Scientist: The target is archaeal 30S ribosomal protein S4, with this sequence: MKRKHKSYSRPKRPFDKARIEKEAGIKEEYGLKNKVEIWKADSRIKSIREKAKKLISSGHEKQKALFERLKKIGFKADSISDVLSLEKEDYLKRRLQTVVFKKRIARSPKHARQMIVHKKILVDGRVINSPSYIVPVEFEEKISVKTKPKAEKTREPEIKND

The starting minibinder is: QSEEELEEELSFAKHLLQSFFEYMGGYEEALFLSDEEIDEMTEEIVRENQDEVLDVVDNGSEDEVMEYFERLYPIFIRMVRRAQ

Backbone model:
């Protein structure tokens, strides 16, 4: 229980309505489970921007190190300005769920989520069952569907005598 | 390196907590504080509760994250009221 009683309800503001509508659209487009997944994407981008802002006055080597890390996961990051222009949608596009859908392995983002959760998706030969796994560029072409082993010895039909 | 990764995760958790506090309407109580002051307050909360915050954010369900953050909300409001 909170130590202090709150005397007001949540305020109604234009930002709240616009944010709710935008979040609903993003949730549907990317097949997300809930609003927390959206907040996590937004939070990751804000964290990246915050780091970039702190590096504005830093040496080129520190900036280059950040850019190389971001490029490895598929972000456009040739300058501080590029990094500061990143949005939560850029992050959502790197989720395994989104990549599986965009590569047409799945017919929809929800189908992609189902495939991943049911352990049907391999990344670089390993089963990844987290829809939120961030796909590195080097692994983007190493996504495959888990196939049932071919039964080189087909199970014979059971033949009943009598 | 490890310290850099930790700082990035703490920053992520801070921003996630900020989204929750906005959802709760807490910024209405902080109308006279700058964004930087609010950022510093939320960072302090995250750092003072570092191990538990990171565990909940990394391993918690949506309900577990929301429940834990709701316990942090009175701390934020107390800090806001002291600053005014």
């Amino acid at each position: 229980m909170k130590r202090k009683h709150k005397s007001y309800s949540r305020p109604k503001r234009p930002f709240d309505k616009a944010r709710i509508e935008k979040e609903a659209g993003i949730k549907e487009e990317y097949g997300l489970k809930n609003k927390v997944e959206i907040w996590k994407a937004d939070s990751r981008i804000k964290s990246i921007r915050e780091k970039a802002k702190k590096l504005i006055s830093s040496g080129h080597e520190k900036q280059k190190a950040l850019f190389e890390r971001l490029k490895k996961i598929g972000f456009k990051a040739d300058s501080i300005s590029d990094v500061l222009s990143l949005e939560k949608e850029d992050y959502l596009k790197r989720r395994l769920q989104t990549v599986v859908f965009k590569k047409r392995i799945a017919r929809s983002p929800k189908h992609a989520r189902q495939m991943i959760v049911h352990k049907k998706i391999l990344v670089d030969g390993r089963v990844i069952n987290s829809p939120s796994y961030i796909v590195p560029v080097e692994f983007e072409e190493k996504i495959s569907v888990k196939t049932k082993p071919k039964a080189e010895k087909t199970r014979e039909p059971e033949i009943k005598n009598d | 390196q490890s310290e850099e990764e930790l700082e990035e995760e703490l920053s992520f958790a801070k921003h996630l907590l900020q989204s929750f506090f906005e959802y709760m309407g807490g910024y209405e109580e902080a109308l006279f504080l700058s964004d930087e002051e609010i950022d510093e307050m939320t960072e302090e909360i995250v750092r003072e509760n570092q191990d538990e915050v990171l565990d909940v954010v990394d391993n918690g369900s949506e309900d577990e994250v929301m429940e834990y953050f709701e316990r942090l909300y009175p701390i934020f409001i107390r800090m806001v009221r002291r600053a005014q």

Colleague: All structures and outcomes here are computed predictions, untested by experiment.

Scientist: Phe12, in the binder's first helix, rests against the target's Lys40, Ser43 and Arg44. Is the Phe12→Trp variant predicted to bind more tightly or more loosely than our starting template?

Colleague: More loosely, with no reliable pose. The larger indole may fit poorly against that stretch of target helix.

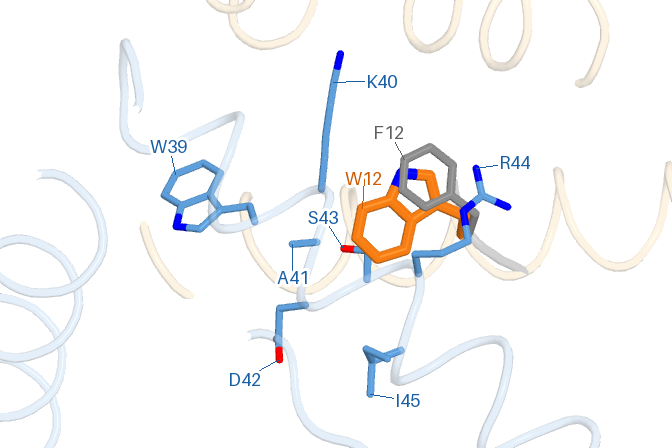
Phe12→Trp on the template's pose near target Lys40, Ser43 and Arg44, with the old side chain gray, the new one orange and target residues blue. Only one of the repeated predictions is pictured each time, with dashes for its possible hydrogen bonds; some don't hold up in repeat predictions, and the text doesn't count them.

Scientist: In the same binder helix, His15 lies against target Ser43, Lys46 and Ser47, while Glu22 pairs with target Arg19. Any predicted binding penalty from His15→Phe + Glu22→Lys?

Colleague: Yes, a large one, and the placement becomes uncertain. Phenylalanine lacks histidine's polar nitrogens, and lysine could repel Arg19, but either swap might be responsible.

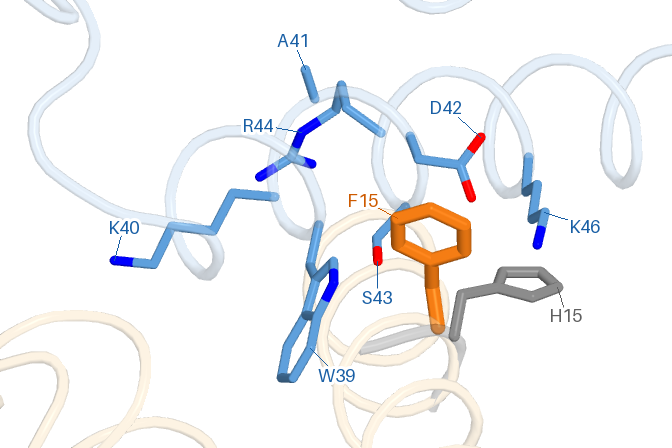
His15→Phe on the template's pose, near target Ser43 and Lys46.

Scientist: Further along, binder Ser19 touches target Trp39, and binder Met24 grazes target Arg10. How would Ser19→Glu + Met24→Glu change engagement?

Colleague: It greatly weakens predicted engagement, leaving no dependable pose. A charge beside Trp39 may be costly to shield from water, though the two swaps aren't separated.

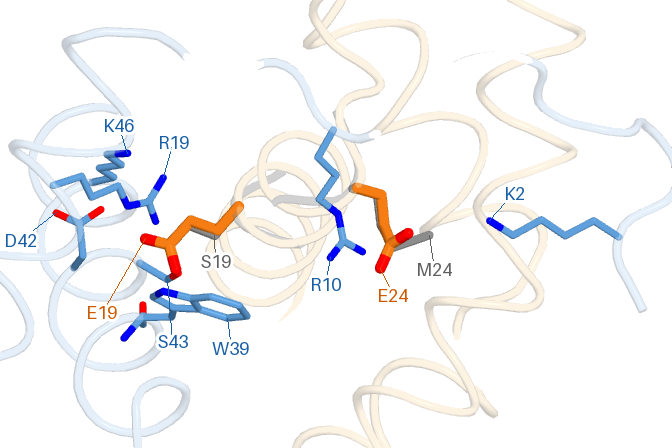
Ser19→Glu + Met24→Glu on the template's pose, with target Trp39 and Arg10.

Scientist: Glu8, early in the binder's first helix, forms salt bridges with target Lys51 and Arg69. Should Glu8→Tyr bind more tightly or more loosely?

Colleague: Far more loosely, by prediction. Its contacts are unresolved, but a neutral ring presumably cannot replace an acid between those positive side chains.

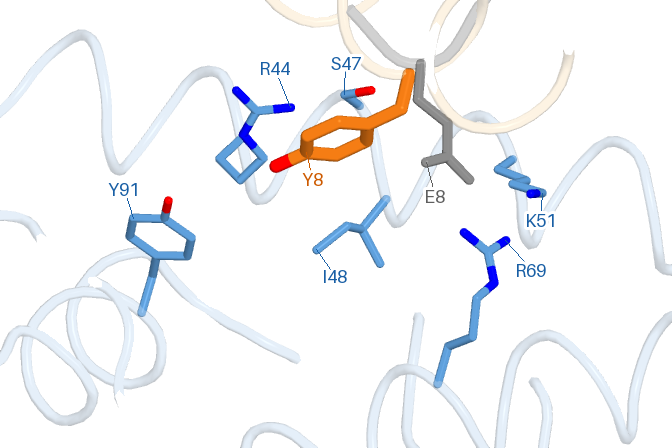
Glu8→Tyr on the template's pose, near target Lys51 and Arg69.

Scientist: Back to binder Phe12, against target Lys40, Ser43 and Arg44, and binder Glu22, paired with target Arg19. Any penalty from Phe12→Trp + Glu22→Asp?

Colleague: A heavy computed penalty, without a trustworthy pose. Tryptophan alone costs less, which suggests that aspartate adds harm, perhaps by reaching Arg19 less easily.

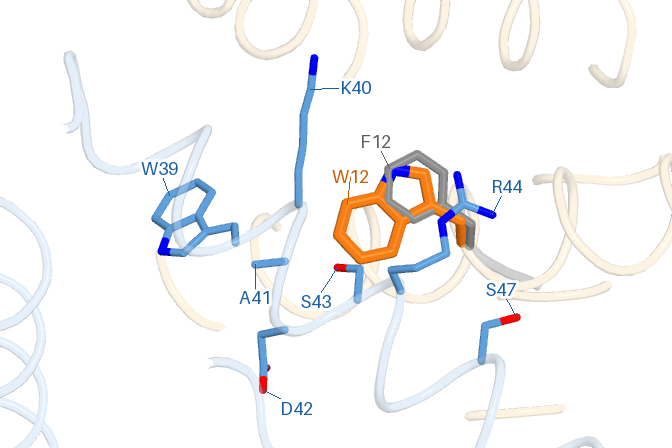
Phe12→Trp from this pair, on the template's pose beside target Lys40, Ser43 and Arg44.

Scientist: The binder's first-helix Glu4 bridges to target Lys51, and its loop residue Glu28 brushes target Tyr8 and Pro11. What would Glu4→Asp + Glu28→Trp do to engagement?

Colleague: Modelled engagement falls sharply, and no clear arrangement emerges. The shorter acid or the bulkier loop could be at fault; the contacts don't settle it.

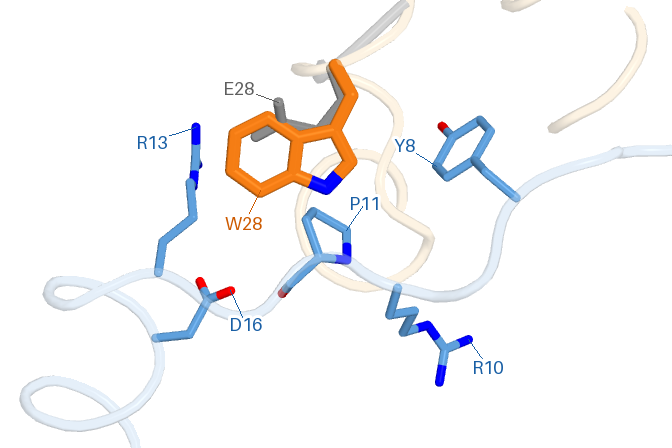
Glu28→Trp on the template's pose, near target Tyr8 and Pro11.

Scientist: Phe12→Tyr + Gly25→Glu alters the ring facing target Lys40, Ser43 and Arg44, plus a binder loop glycine that skims target Pro11. Tighter or looser?

Colleague: Much looser in the prediction, with no settled placement. The added hydroxyl may be hard to accommodate, or the loop may need glycine's flexibility.

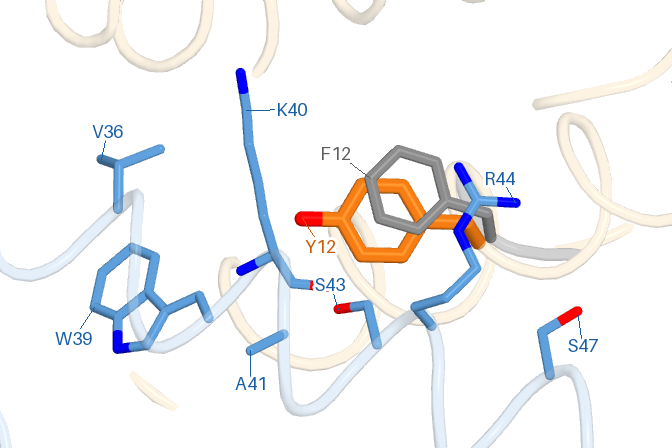
Phe12→Tyr on the template's pose, near target Lys40, Ser43 and Arg44.

Scientist: Lys14, in the binder's first helix, makes a salt bridge with target Glu50. Does Lys14→His carry a binding penalty?

Colleague: Yes, a penalty is predicted, and the pose is uncertain. Histidine is shorter and mostly uncharged, so it probably cannot maintain that pairing.

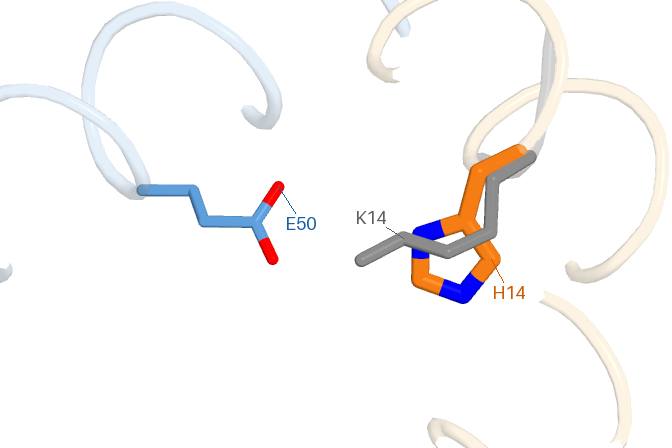
Lys14→His on the template's pose, beside target Glu50.

Scientist: Binder Glu8 pairs with target Lys51 and Arg69, and a turn away, Ser11 hydrogen-bonds to target Ser47 and Glu50. How would Glu8→Asp + Ser11→Pro affect engagement?

Colleague: It weakens computed engagement, with no reliable contacts to inspect. Aspartate keeps the charge but shortens the reach, while proline removes the hydroxyl and can distort a helix. Either could contribute.

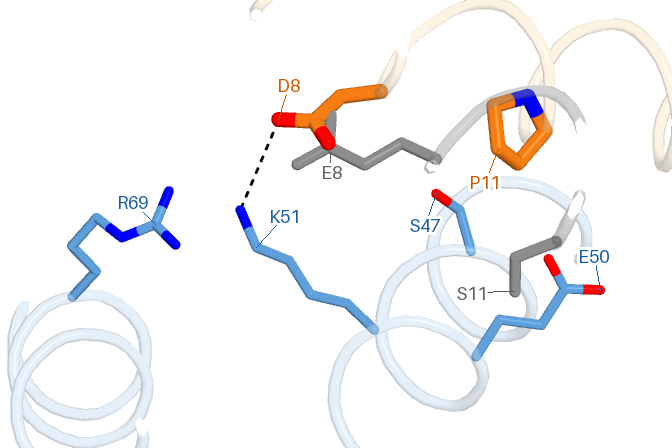
Glu8→Asp + Ser11→Pro, with target Ser47, Glu50, Lys51 and Arg69.

Scientist: Binder His15 sits against target Ser43, Lys46 and Ser47. Does His15→Glu hold more tightly or more loosely than the template?

Colleague: It is expected to hold far more loosely, and it finds no convincing pose. Although an acid might attract Lys46, the ring's packing seems to matter more.

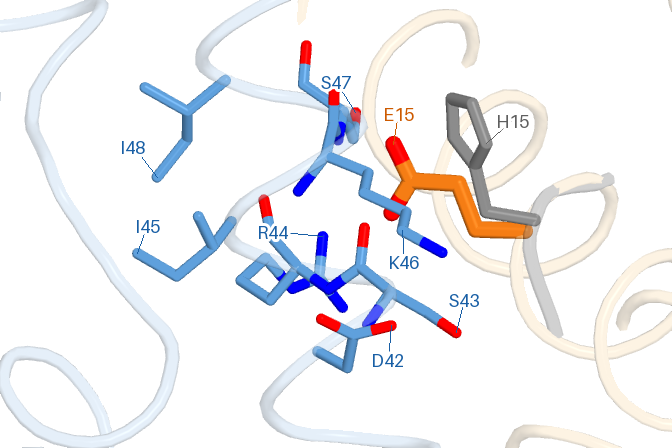
His15→Glu on the template's pose, near target Ser43, Lys46 and Ser47.

Scientist: In the binder's third helix, Glu62 hydrogen-bonds to the target's loop residue Asn34 and nestles against it and Val36. Any penalty from Glu62→Asp?

Colleague: None; it's a large predicted bonus, and this variant becomes the template. Asp62 keeps those contacts and adds a salt bridge to target Lys40, despite lying near the target's negative Glu37. The pose shifts, and binder Met66 now meets target Val36. The shorter acid plausibly lets this helix sit more snugly.

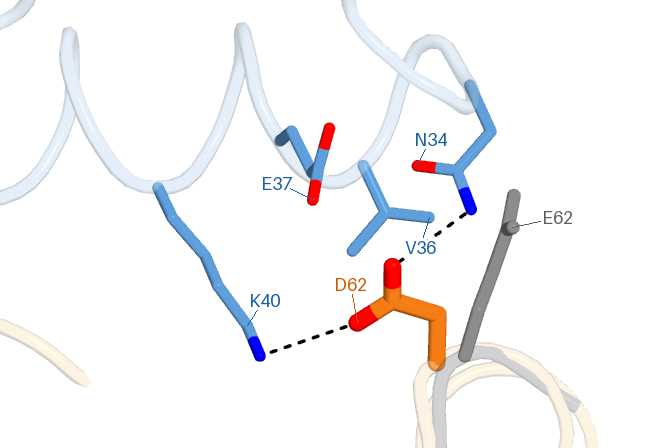
Glu62→Asp, with the old binder laid onto the new pose, near target Asn34, Val36, Glu37 and Lys40.

Scientist: In this template, first-helix Leu16 presses against target Trp39 and Lys40 and has a backbone hydrogen bond with Ser43. Binder Glu28 has no lasting contact. How would Leu16→Met + Glu28→Asp change engagement?

Colleague: It weakens predicted engagement severely. In a shifted pose, Met16 retains Lys40 and Ser43 but loses Trp39, while Asp28 just reaches target Arg13. Losing branched leucine's fit against the indole is a plausible cause, though neither swap is isolated.

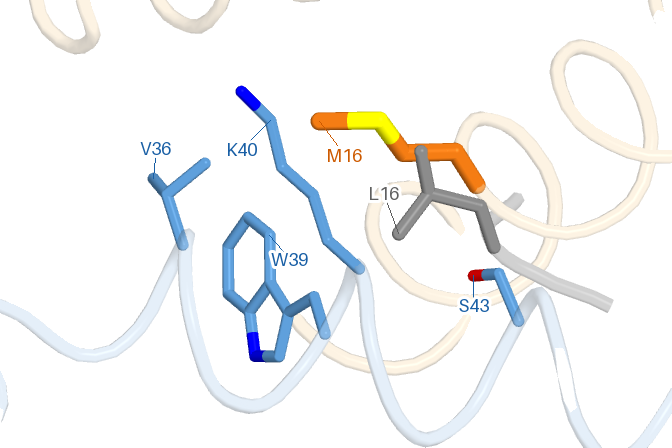
Leu16→Met, with target Trp39, Lys40 and Ser43.

Scientist: Binder Asp62 contacts target Asn34 and Val36 and pairs with Lys40, close to Glu37. Is Asp62→Asn tighter or looser?

Colleague: Far looser, as modelled, with no secure pose. Asparagine is similar in size but neutral, so the attraction to Lys40 probably matters. Taken with glutamate's result, this suggests that both charge and short reach count.

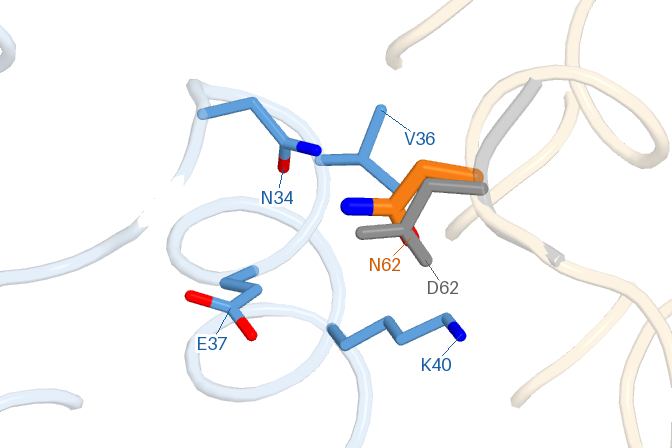
Asp62→Asn on the template's pose, near target Asn34, Val36, Glu37 and Lys40.

Scientist: Binder Phe12 still rests on target Lys40, Ser43 and Arg44. Any penalty from Phe12→Tyr alone?

Colleague: Yes, a large predicted one, and the placement is unclear. Here the hydroxyl alone is enough to hurt. Since tryptophan also loses, the site appears to suit a compact, wholly nonpolar ring.

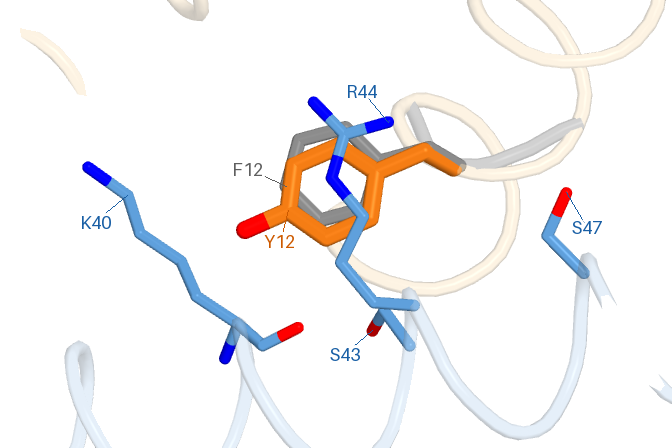
Phe12→Tyr on the template's pose, with target Lys40, Ser43, Arg44 and Ser47.

Scientist: Binder Glu22 pairs with target Arg19 but also lies near the target's negative Asp16. Leu31, in a binder loop, makes no consistent contact. How would Glu22→Tyr + Leu31→Ser change engagement?

Colleague: It strengthens predicted engagement, so both swaps join the template. Tyr22 hydrogen-bonds to Asp16 and lies against both Asp16 and Arg19. The pose shifts, and binder Glu4 loses its bridge to target Lys51. Replacing charge repulsion with a hydrogen bond and packing may explain the gain, but Ser31 could contribute too.

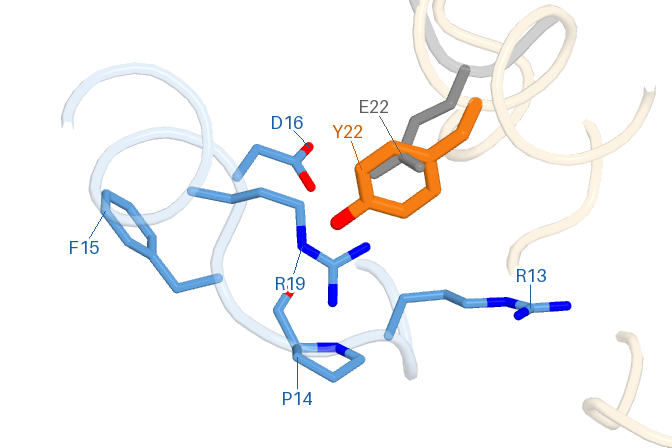
Glu22→Tyr, with target Asp16 and Arg19.

Scientist: Which design is best overall?

Colleague: The one carrying Glu22→Tyr + Leu31→Ser + Glu62→Asp, which the predictions rank far above the start: QSEEELEEELSFAKHLLQSFFYYMGGYEEASFLSDEEIDEMTEEIVRENQDEVLDVVDNGSDDEVMEYFERLYPIFIRMVRRAQ

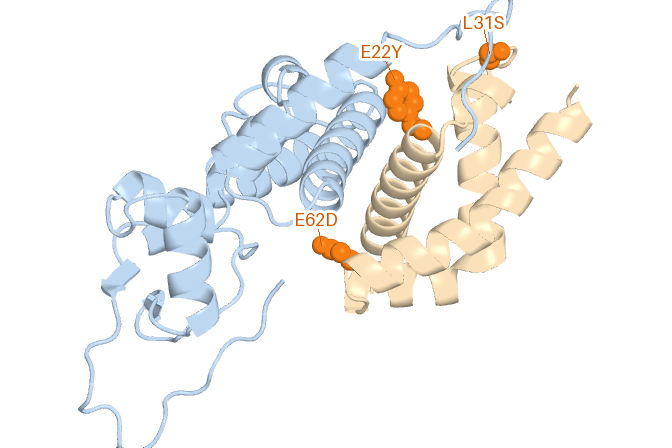
The final complex, with the target pale blue, the binder pale orange and side chains that differ from the start as orange spheres.

Scientist: So what does this target want from a binder?

Colleague: The predictions favor a first helix with a closely fitted center: Phe12 against target Lys40, Ser43 and Arg44, His15 against Ser43, Lys46 and Ser47, and Leu16 and a small Ser19 against Trp39. Binder Phe20, Tyr23 and Met66 also surround that tryptophan, though no variant probes them.

Around this center, they favor matching polar groups: binder Glu8 for target Lys51 and Arg69, Ser11 for Ser47 and Glu50, Lys14 for Glu50, and a short acid at third-helix position 62 for Lys40. Tyrosine at binder position 22 appears to suit the target's mixed charges at Asp16 and Arg19.

In the binder, they disfavor enlarging Phe12, making position 15 acidic, or removing the charge at 8, 14 or 62. Proline at 11, methionine at 16 and glutamate at 19 also look risky, but that evidence, like the case for Tyr22, comes only from paired swaps.